# Nanobody substitutions against a gibberellin-regulated protein

The nanobody covers a largely helical patch of its target, a small, cysteine-rich gibberellin-regulated protein from Pentapetalae plants. Nonpolar side chains and exposed backbone make up much of this surface, with charged residues alongside and loops at the edge.

Target sequence: MAVVELSIAGGEGSVPIAECPSACSVRCSATHHRGQCMDVCIDCCGKCLCVPSGTIGHKDECPCYRDMKTKEGLPKCP

Starting nanobody: EVQLQASGGGLVQAGGSLRLSCAASRSISSFFAPGWYRQAPGKQRELVASITIYDVIQYPDSVKGRFAISRDNAENTVYLQMNSLKPEDTAVYYCNTVTKSGREFWGQGTQVTVSS

Predicted structure:
Amino acid sequence: MAVVELSIAGGEGSVPIAECPSACSVRCSATHHRGQCMDVCIDCCGKCLCVPSGTIGHKDECPCYRDMKTKEGLPKCP
Amino acid sequence: EVQLQASGGGLVQAGGSLRLSCAASRSISSFFAPGWYRQAPGKQRELVASITIYDVIQYPDSVKGRFAISRDNAENTVYLQMNSLKPEDTAVYYCNTVTKSGREFWGQGTQVTVSS
């Protein structure tokens, strides 16, 4: 599937770099570990330029974000 | 608390090149996303180039392939190499940076004028 405008909210490269903190603020707004969520989300956004829509799920919008793993092989990005 | 100083602007003929420099008063290695923006009279300020602390780079289509952002952490300086300049690139160029918390710092602009 070619990249289309319908994935703007979470498509690869769709997040302007300077907006990573704002996009992550939305993504992390429902977690009880917001500080940790923000730290990891911003790291992932700075590498993928994409944050999935909503506060949970939708990771197929951002394959780079979805597939990023910790050193231990666990999913990294919230 | 952070001061940014942009320099390197000037008058250049179409097809020419310029390199802009943005010197920071503190270490740029702690910045999340240094960048360059430009604004022509009567127009909105627009992104020209941005780079993350992970060296992921973003350009708008209007400059892609012609402009290159880079940074030198040892010199606390961010550069914008502008090649194949067009009259449409005439603007005041500003450097900025954004922290991980979303706080923005802006430098004073440097004028770039491209004559036909």

All structures and binding changes here are computed predictions, not laboratory measurements. Residues are numbered sequentially along each chain, without an antibody numbering scheme.

Initially, Phe32 in the nanobody's CDR1 lies against target Ile17, Cys20, Pro21, Ile42 and Gly46. CDR2 supplies hydrogen bonds through Thr52, Tyr54 and Gln58, while CDR3 reaches target Ala18 and Ile42. Each mutant is made from and compared with the parent sequence, meaning the most favorable design up to that point. Substitutions are always in the nanobody.

## 1. P34L

P34L in CDR1 is predicted to be beneficial and enters the parent sequence. Neither proline nor leucine makes lasting contact with the target, so the effect is presumably indirect. Removing proline's backbone constraint may help position nearby Phe32.

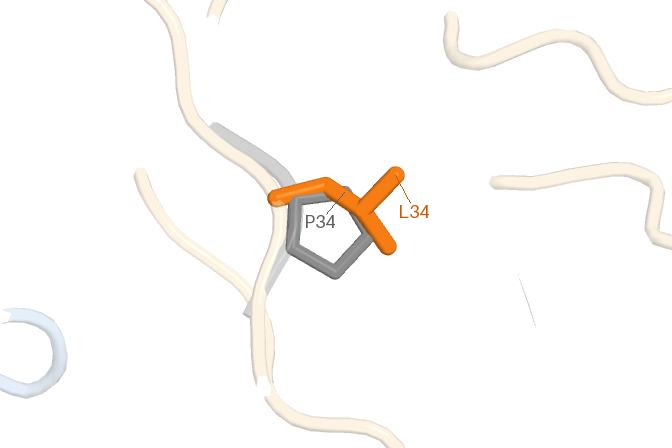
P34L, with no target residue close enough to draw; close-ups show the old side chain in gray, the new in orange and target residues in blue. These views use one predicted model apiece and draw its polar contacts as dashes; the description keeps to bonds found in a majority of the models.

## 2. F32W

The prediction for F32W is strongly deleterious. Phenylalanine fits among target Ile17, Cys20, Pro21, Ile42 and Gly46, whereas the tryptophan mutant cannot be placed reliably. The indole may be too large for this nonpolar site.

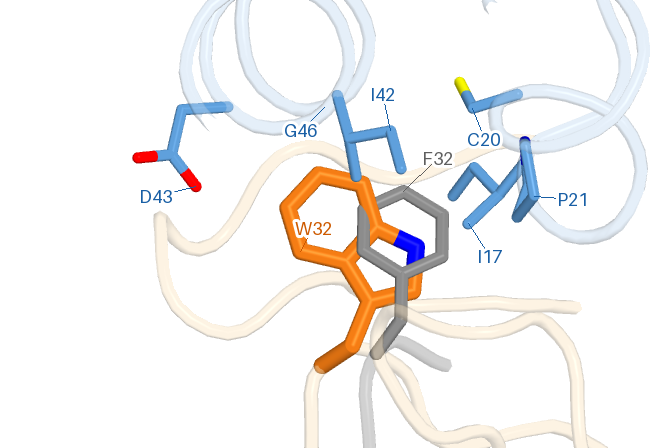
F32W with target Ile17, Cys20, Pro21, Ile42, Asp43 and Gly46.

## 3. Q58Y

Q58Y in CDR2 is predicted to be highly deleterious. Gln58 hydrogen-bonds to the backbone of target Val15 and Ile17 and rests against Pro16, Ile17 and Leu49. With tyrosine the binding mode becomes uncertain, plausibly because a rigid ring cannot reproduce the amide's bonds.

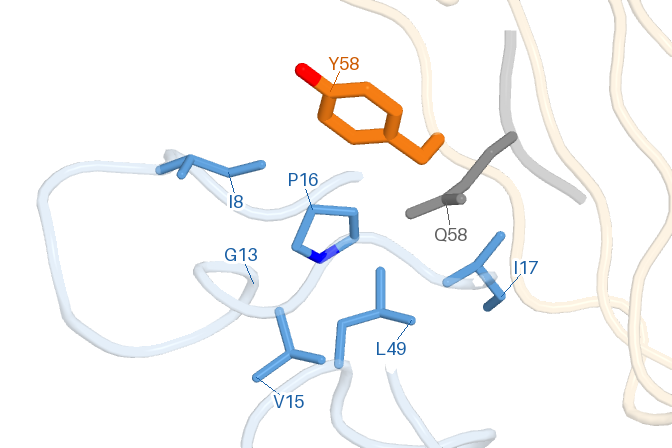
Q58Y with target Val15, Pro16, Ile17 and Leu49.

## 4. K100F

In CDR3, K100F is predicted to be neutral, and lysine stays. Both side chains lean on target Ile42, suggesting that lysine's aliphatic stem serves this contact as well as a ring does.

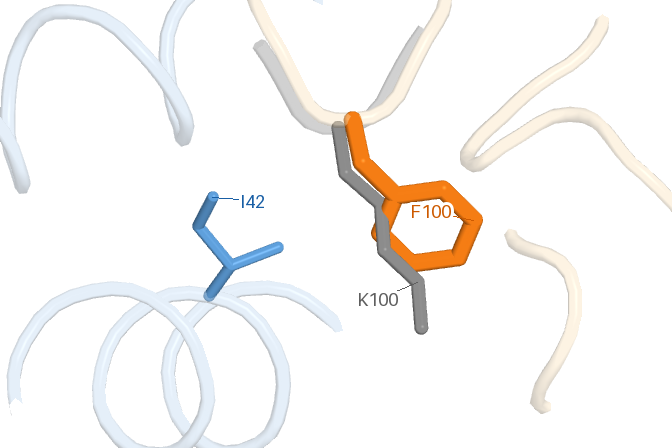
K100F beside target Ile42.

## 5. F32G

F32G comes out as strongly deleterious in the prediction, with no dependable placement on the target. Glycine removes the ring that covers the patch around target Cys20 and Ile42. Together with F32W, this suggests a site that needs filling but limits size.

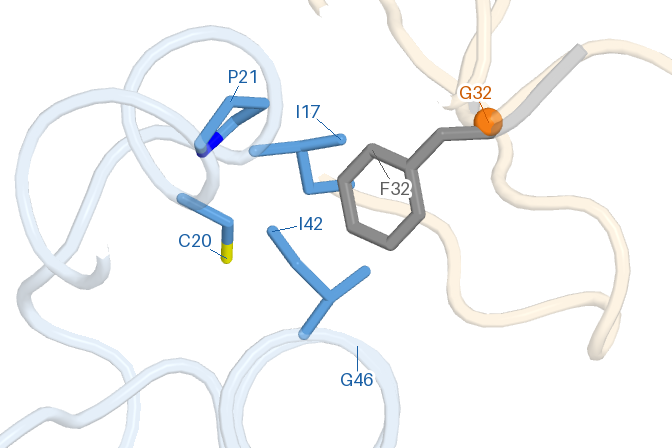
F32G laid onto the parent's pose, with target Ile17, Cys20, Pro21, Ile42 and Gly46.

## 6. T52V/Y54D/Q58Y

Combining T52V/Y54D/Q58Y is predicted to be severely deleterious, leaving the complex poorly defined. Valine lacks the hydroxyl with which Thr52 can bond to the target's Gly46 backbone, and aspartate puts a like charge where Tyr54 bonds to target Asp43. Q58Y is very damaging alone, however, so the cost of the other substitutions is unknown.

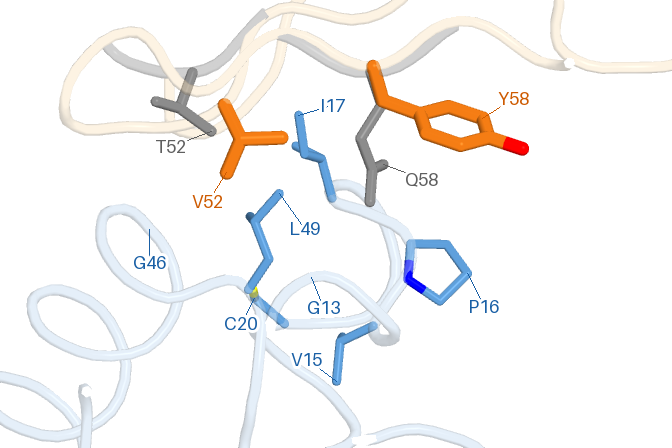
Q58Y and T52V laid onto the parent's pose, with target Val15, Pro16, Ile17, Gly46 and Leu49.

## 7. Q58D

A strongly deleterious effect is predicted for Q58D, and no reliable complex emerges. Aspartate is shorter than glutamine and cannot donate a hydrogen bond, which probably leaves it mismatched to the target backbone at Val15 and Ile17.

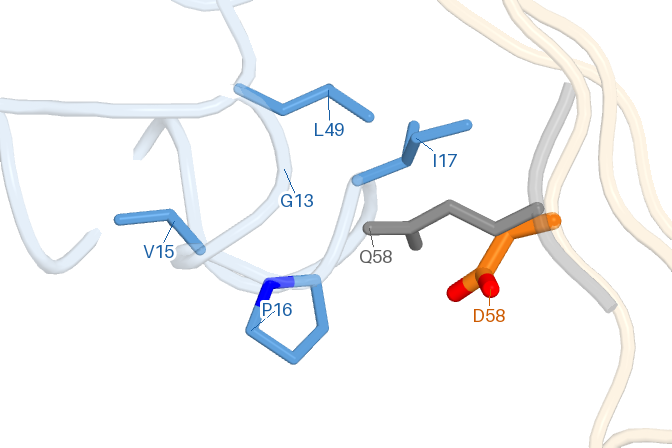
Q58D with target Val15, Pro16, Ile17 and Leu49.

## 8. I57V

I57V in CDR2 is predicted to be neutral and is not retained. Either residue only grazes target Ile17, so the lost methyl group seems to matter little.

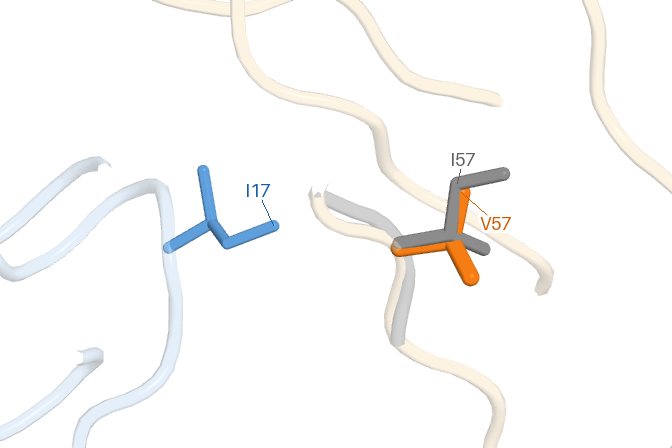
I57V near target Ile17.

## 9. Q58R

For Q58R the prediction is severely deleterious, with the nanobody's position left unresolved. Arginine can donate hydrogen bonds but is longer, charged and a poor acceptor. As with tyrosine and aspartate, the likely problem is losing glutamine's fit to the target backbone.

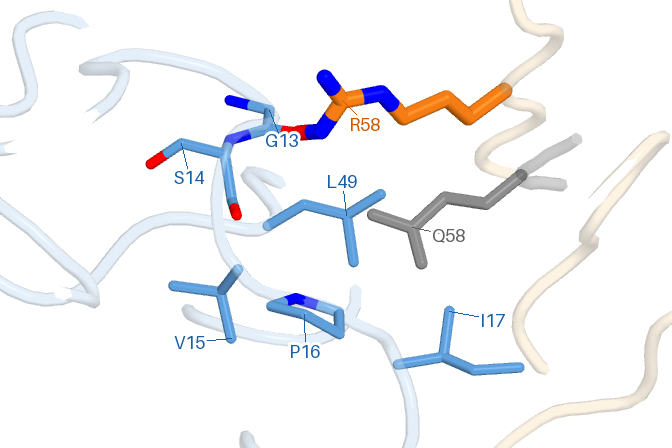
Q58R with target Val15, Pro16, Ile17 and Leu49.

## 10. I51V

Shortening another CDR2 residue with I51V is predicted to be neutral, so the parent sequence stands. Contact with target Ile17 is marginal before and after.

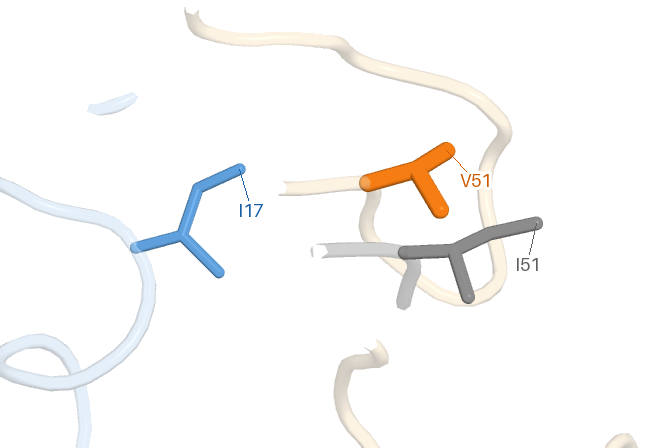
I51V near target Ile17.

## 11. I51K/I57H/E104Q

I51K/I57H/E104Q is predicted to be beneficial, and all three substitutions are carried forward. Positions 51 and 57 still only brush target Ile17, while His57 now skims Leu49 and Gln104 in CDR3 skims Ala18. Such faint contacts do not explain the gain. A more positive nanobody might suit the target's nearby aspartates, but no single substitution can be credited.

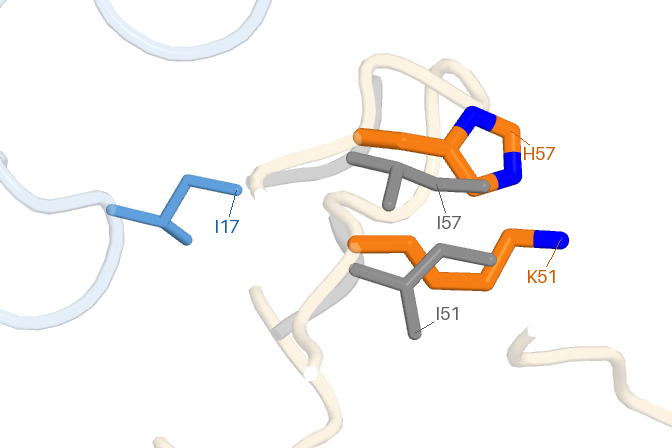
I57H and I51K near target Ile17.

## 12. Y54W/V56I/S101G

The Y54W/V56I/S101G mutant is predicted to be deleterious and is dropped. Trp54 still covers target Asp43, Gly46 and Lys47 but lacks tyrosine's hydrogen bond to Asp43. Ile56 keeps valine's contacts with target Lys47 and Leu49, and position 101 stays at the fringe near Pro21. The lost bond is a plausible cause, though it is not tested separately.

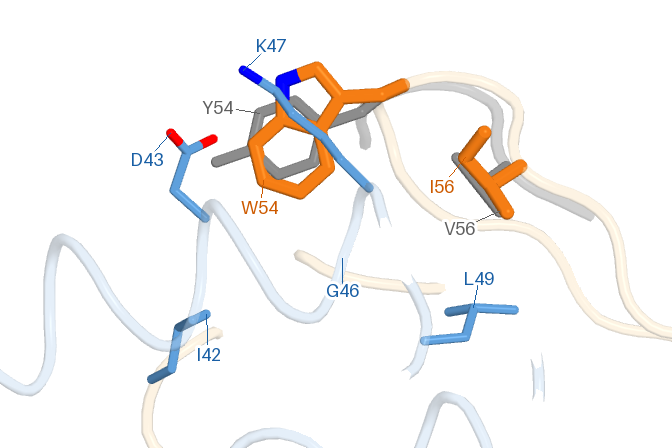
Y54W and V56I with target Asp43, Gly46, Lys47 and Leu49.

## 13. V98M

V98M in CDR3 is predicted to be strongly beneficial and joins the parent sequence. Valine contacts target Ala18, while the longer, flexible methionine also reaches Pro21. Nanobody Lys100 now lies against target Asp39, gaining a salt bridge to it and a hydrogen bond to its backbone, while Phe32 loses contact with Ile17. The benefit may come from both better nonpolar coverage and this resettling.

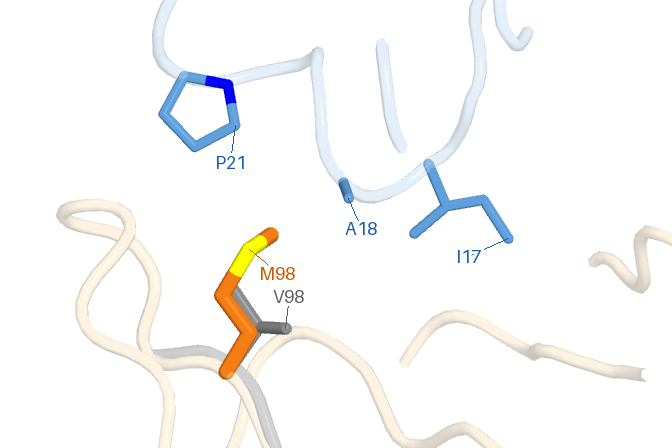
V98M with target Ile17, Ala18 and Pro21, the old nanobody laid onto the new pose.

## 14. S101R

The predicted effect of S101R is neutral, and serine remains. Serine grazes target Pro21, and arginine extends to Gly35, Met38, Asp39 and Ile42 as well. These contacts are all glancing, and no salt bridge forms, which may explain why the extra reach adds nothing.

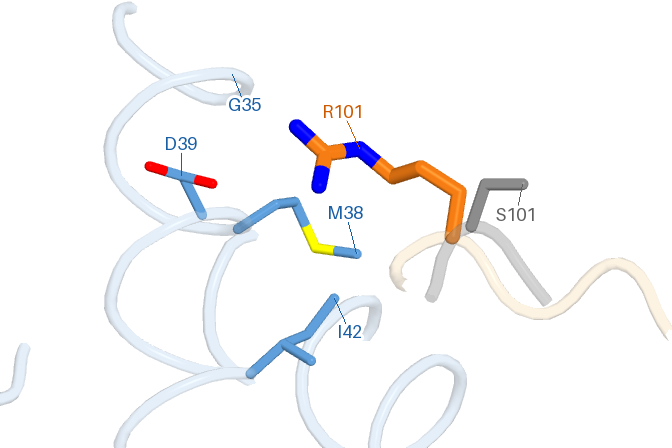
S101R with target Gly35, Met38, Asp39 and Ile42.

## 15. F32L

F32L is predicted to be highly deleterious. Leucine keeps target Ile42 and picks up Ile17 but gives up Cys20 and Gly46. Elsewhere, nanobody Ala33 and Met98 settle against target Ile17, Gln58 loses its close fit there, and Lys100 loses its backbone bond to Asp39. Hydrophobicity alone appears insufficient, as tryptophan, glycine and leucine all miss phenylalanine's size and shape.

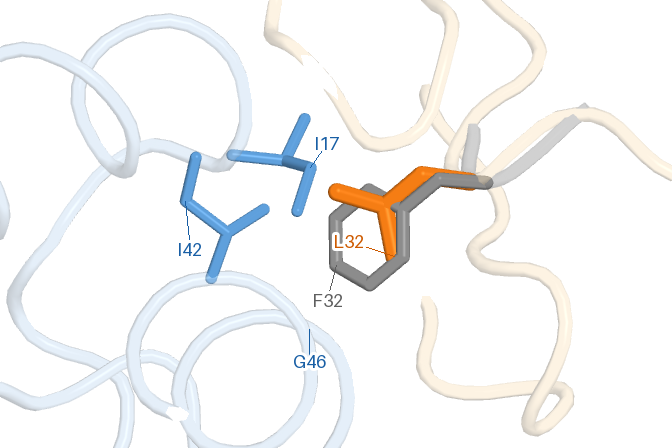
F32L with target Ile17, Ile42 and Gly46, the old nanobody laid onto the new pose.

## 16. V56G

With V56G, the prediction is deleterious. Glycine forms a main-chain hydrogen bond with target Gly46 but abandons valine's contacts with Lys47 and Leu49. The new bond apparently does not make up for the lost nonpolar surface.

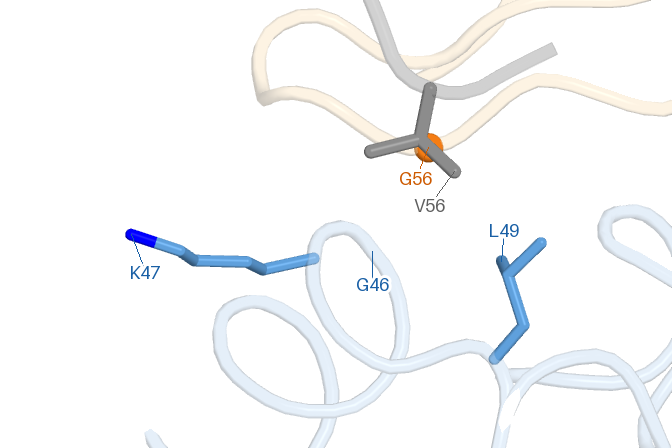
V56G with target Gly46, Lys47 and Leu49.

## 17. T52H/Q58N/K100R

T52H/Q58N/K100R is predicted to be strongly deleterious and yields no trustworthy binding geometry. Histidine adds bulk where Thr52 meets target Ile17 and Gly46, asparagine shortens the amide's reach toward Val15 and Ile17, and arginine reshapes the group that bridges to Asp39 and Asp43. Earlier results at position 58 make Q58N a suspect, but the effects cannot be separated.

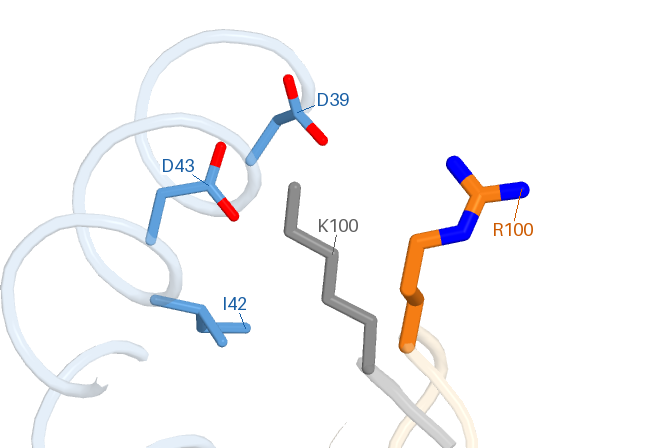
K100R laid onto the parent's pose, with target Asp39, Ile42 and Asp43.

## 18. Y54K

A large deleterious effect is predicted for Y54K. Although lysine could in principle pair with target Asp43, it contacts only Gly46, losing tyrosine's hydrogen bond and its coverage of Asp43 and Lys47. Nanobody Phe32 regains target Ile17, but Lys100 loses its backbone bond to Asp39. Together with the Trp54 mutant, this suggests that both the ring and its hydroxyl are useful.

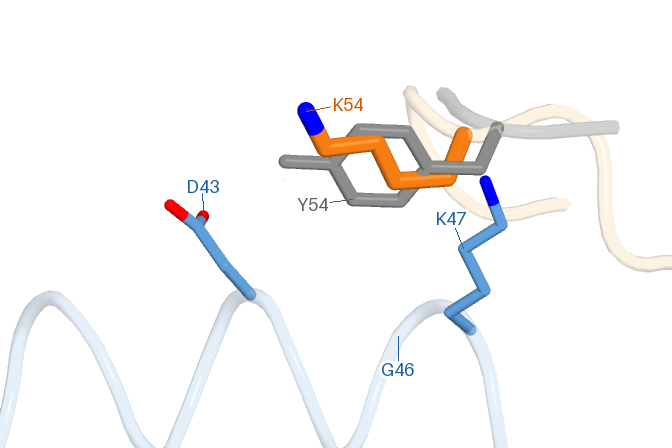
Y54K with target Asp43, Gly46 and Lys47.

## Final design

The best design is mutant 13, carrying P34L/I51K/I57H/V98M/E104Q. It is predicted to bind far better than the starting nanobody, with moderate confidence in the modelled interface.

Final sequence: EVQLQASGGGLVQAGGSLRLSCAASRSISSFFALGWYRQAPGKQRELVASKTIYDVHQYPDSVKGRFAISRDNAENTVYLQMNSLKPEDTAVYYCNTMTKSGRQFWGQGTQVTVSS

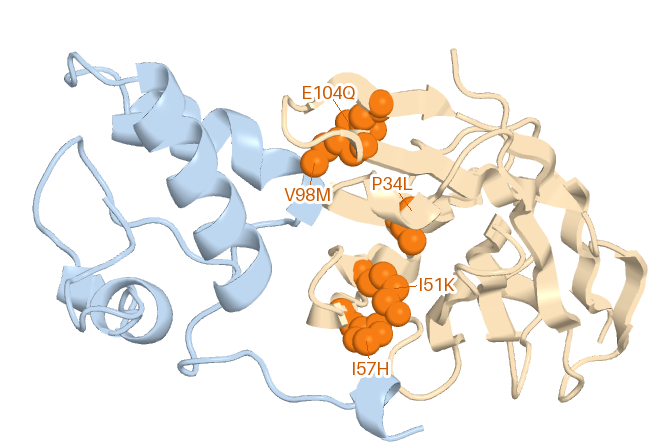
The final complex, with the target in pale blue, the nanobody in pale orange and side chains that differ from the start as orange spheres.

## What the target wants from a binder

The predictions favor shape-matched nonpolar groups surrounded by precisely placed polar ones. Nanobody Phe32 fills the site at target Cys20, Ile42 and Gly46, Met98 spans Ala18 and Pro21, and Val56 covers Lys47 and Leu49.

Among polar contacts, the predictions favor a glutamine at position 58 for the target backbone at Val15 and Ile17, and a tyrosine at 54 for Asp43. Thr52 bonds to the target's Gly46 backbone, though it is never varied alone. Lys100 bridges to target Asp39 and Asp43, but phenylalanine serves equally well before V98M, so the need for its charge is unproven.

The predictions argue against resizing Phe32, replacing Gln58, exchanging Tyr54 for lysine or removing the side chain at 56. They leave more freedom at the peripheral positions 51, 57 and 101, and favor leucine over proline at 34, outside the contact surface.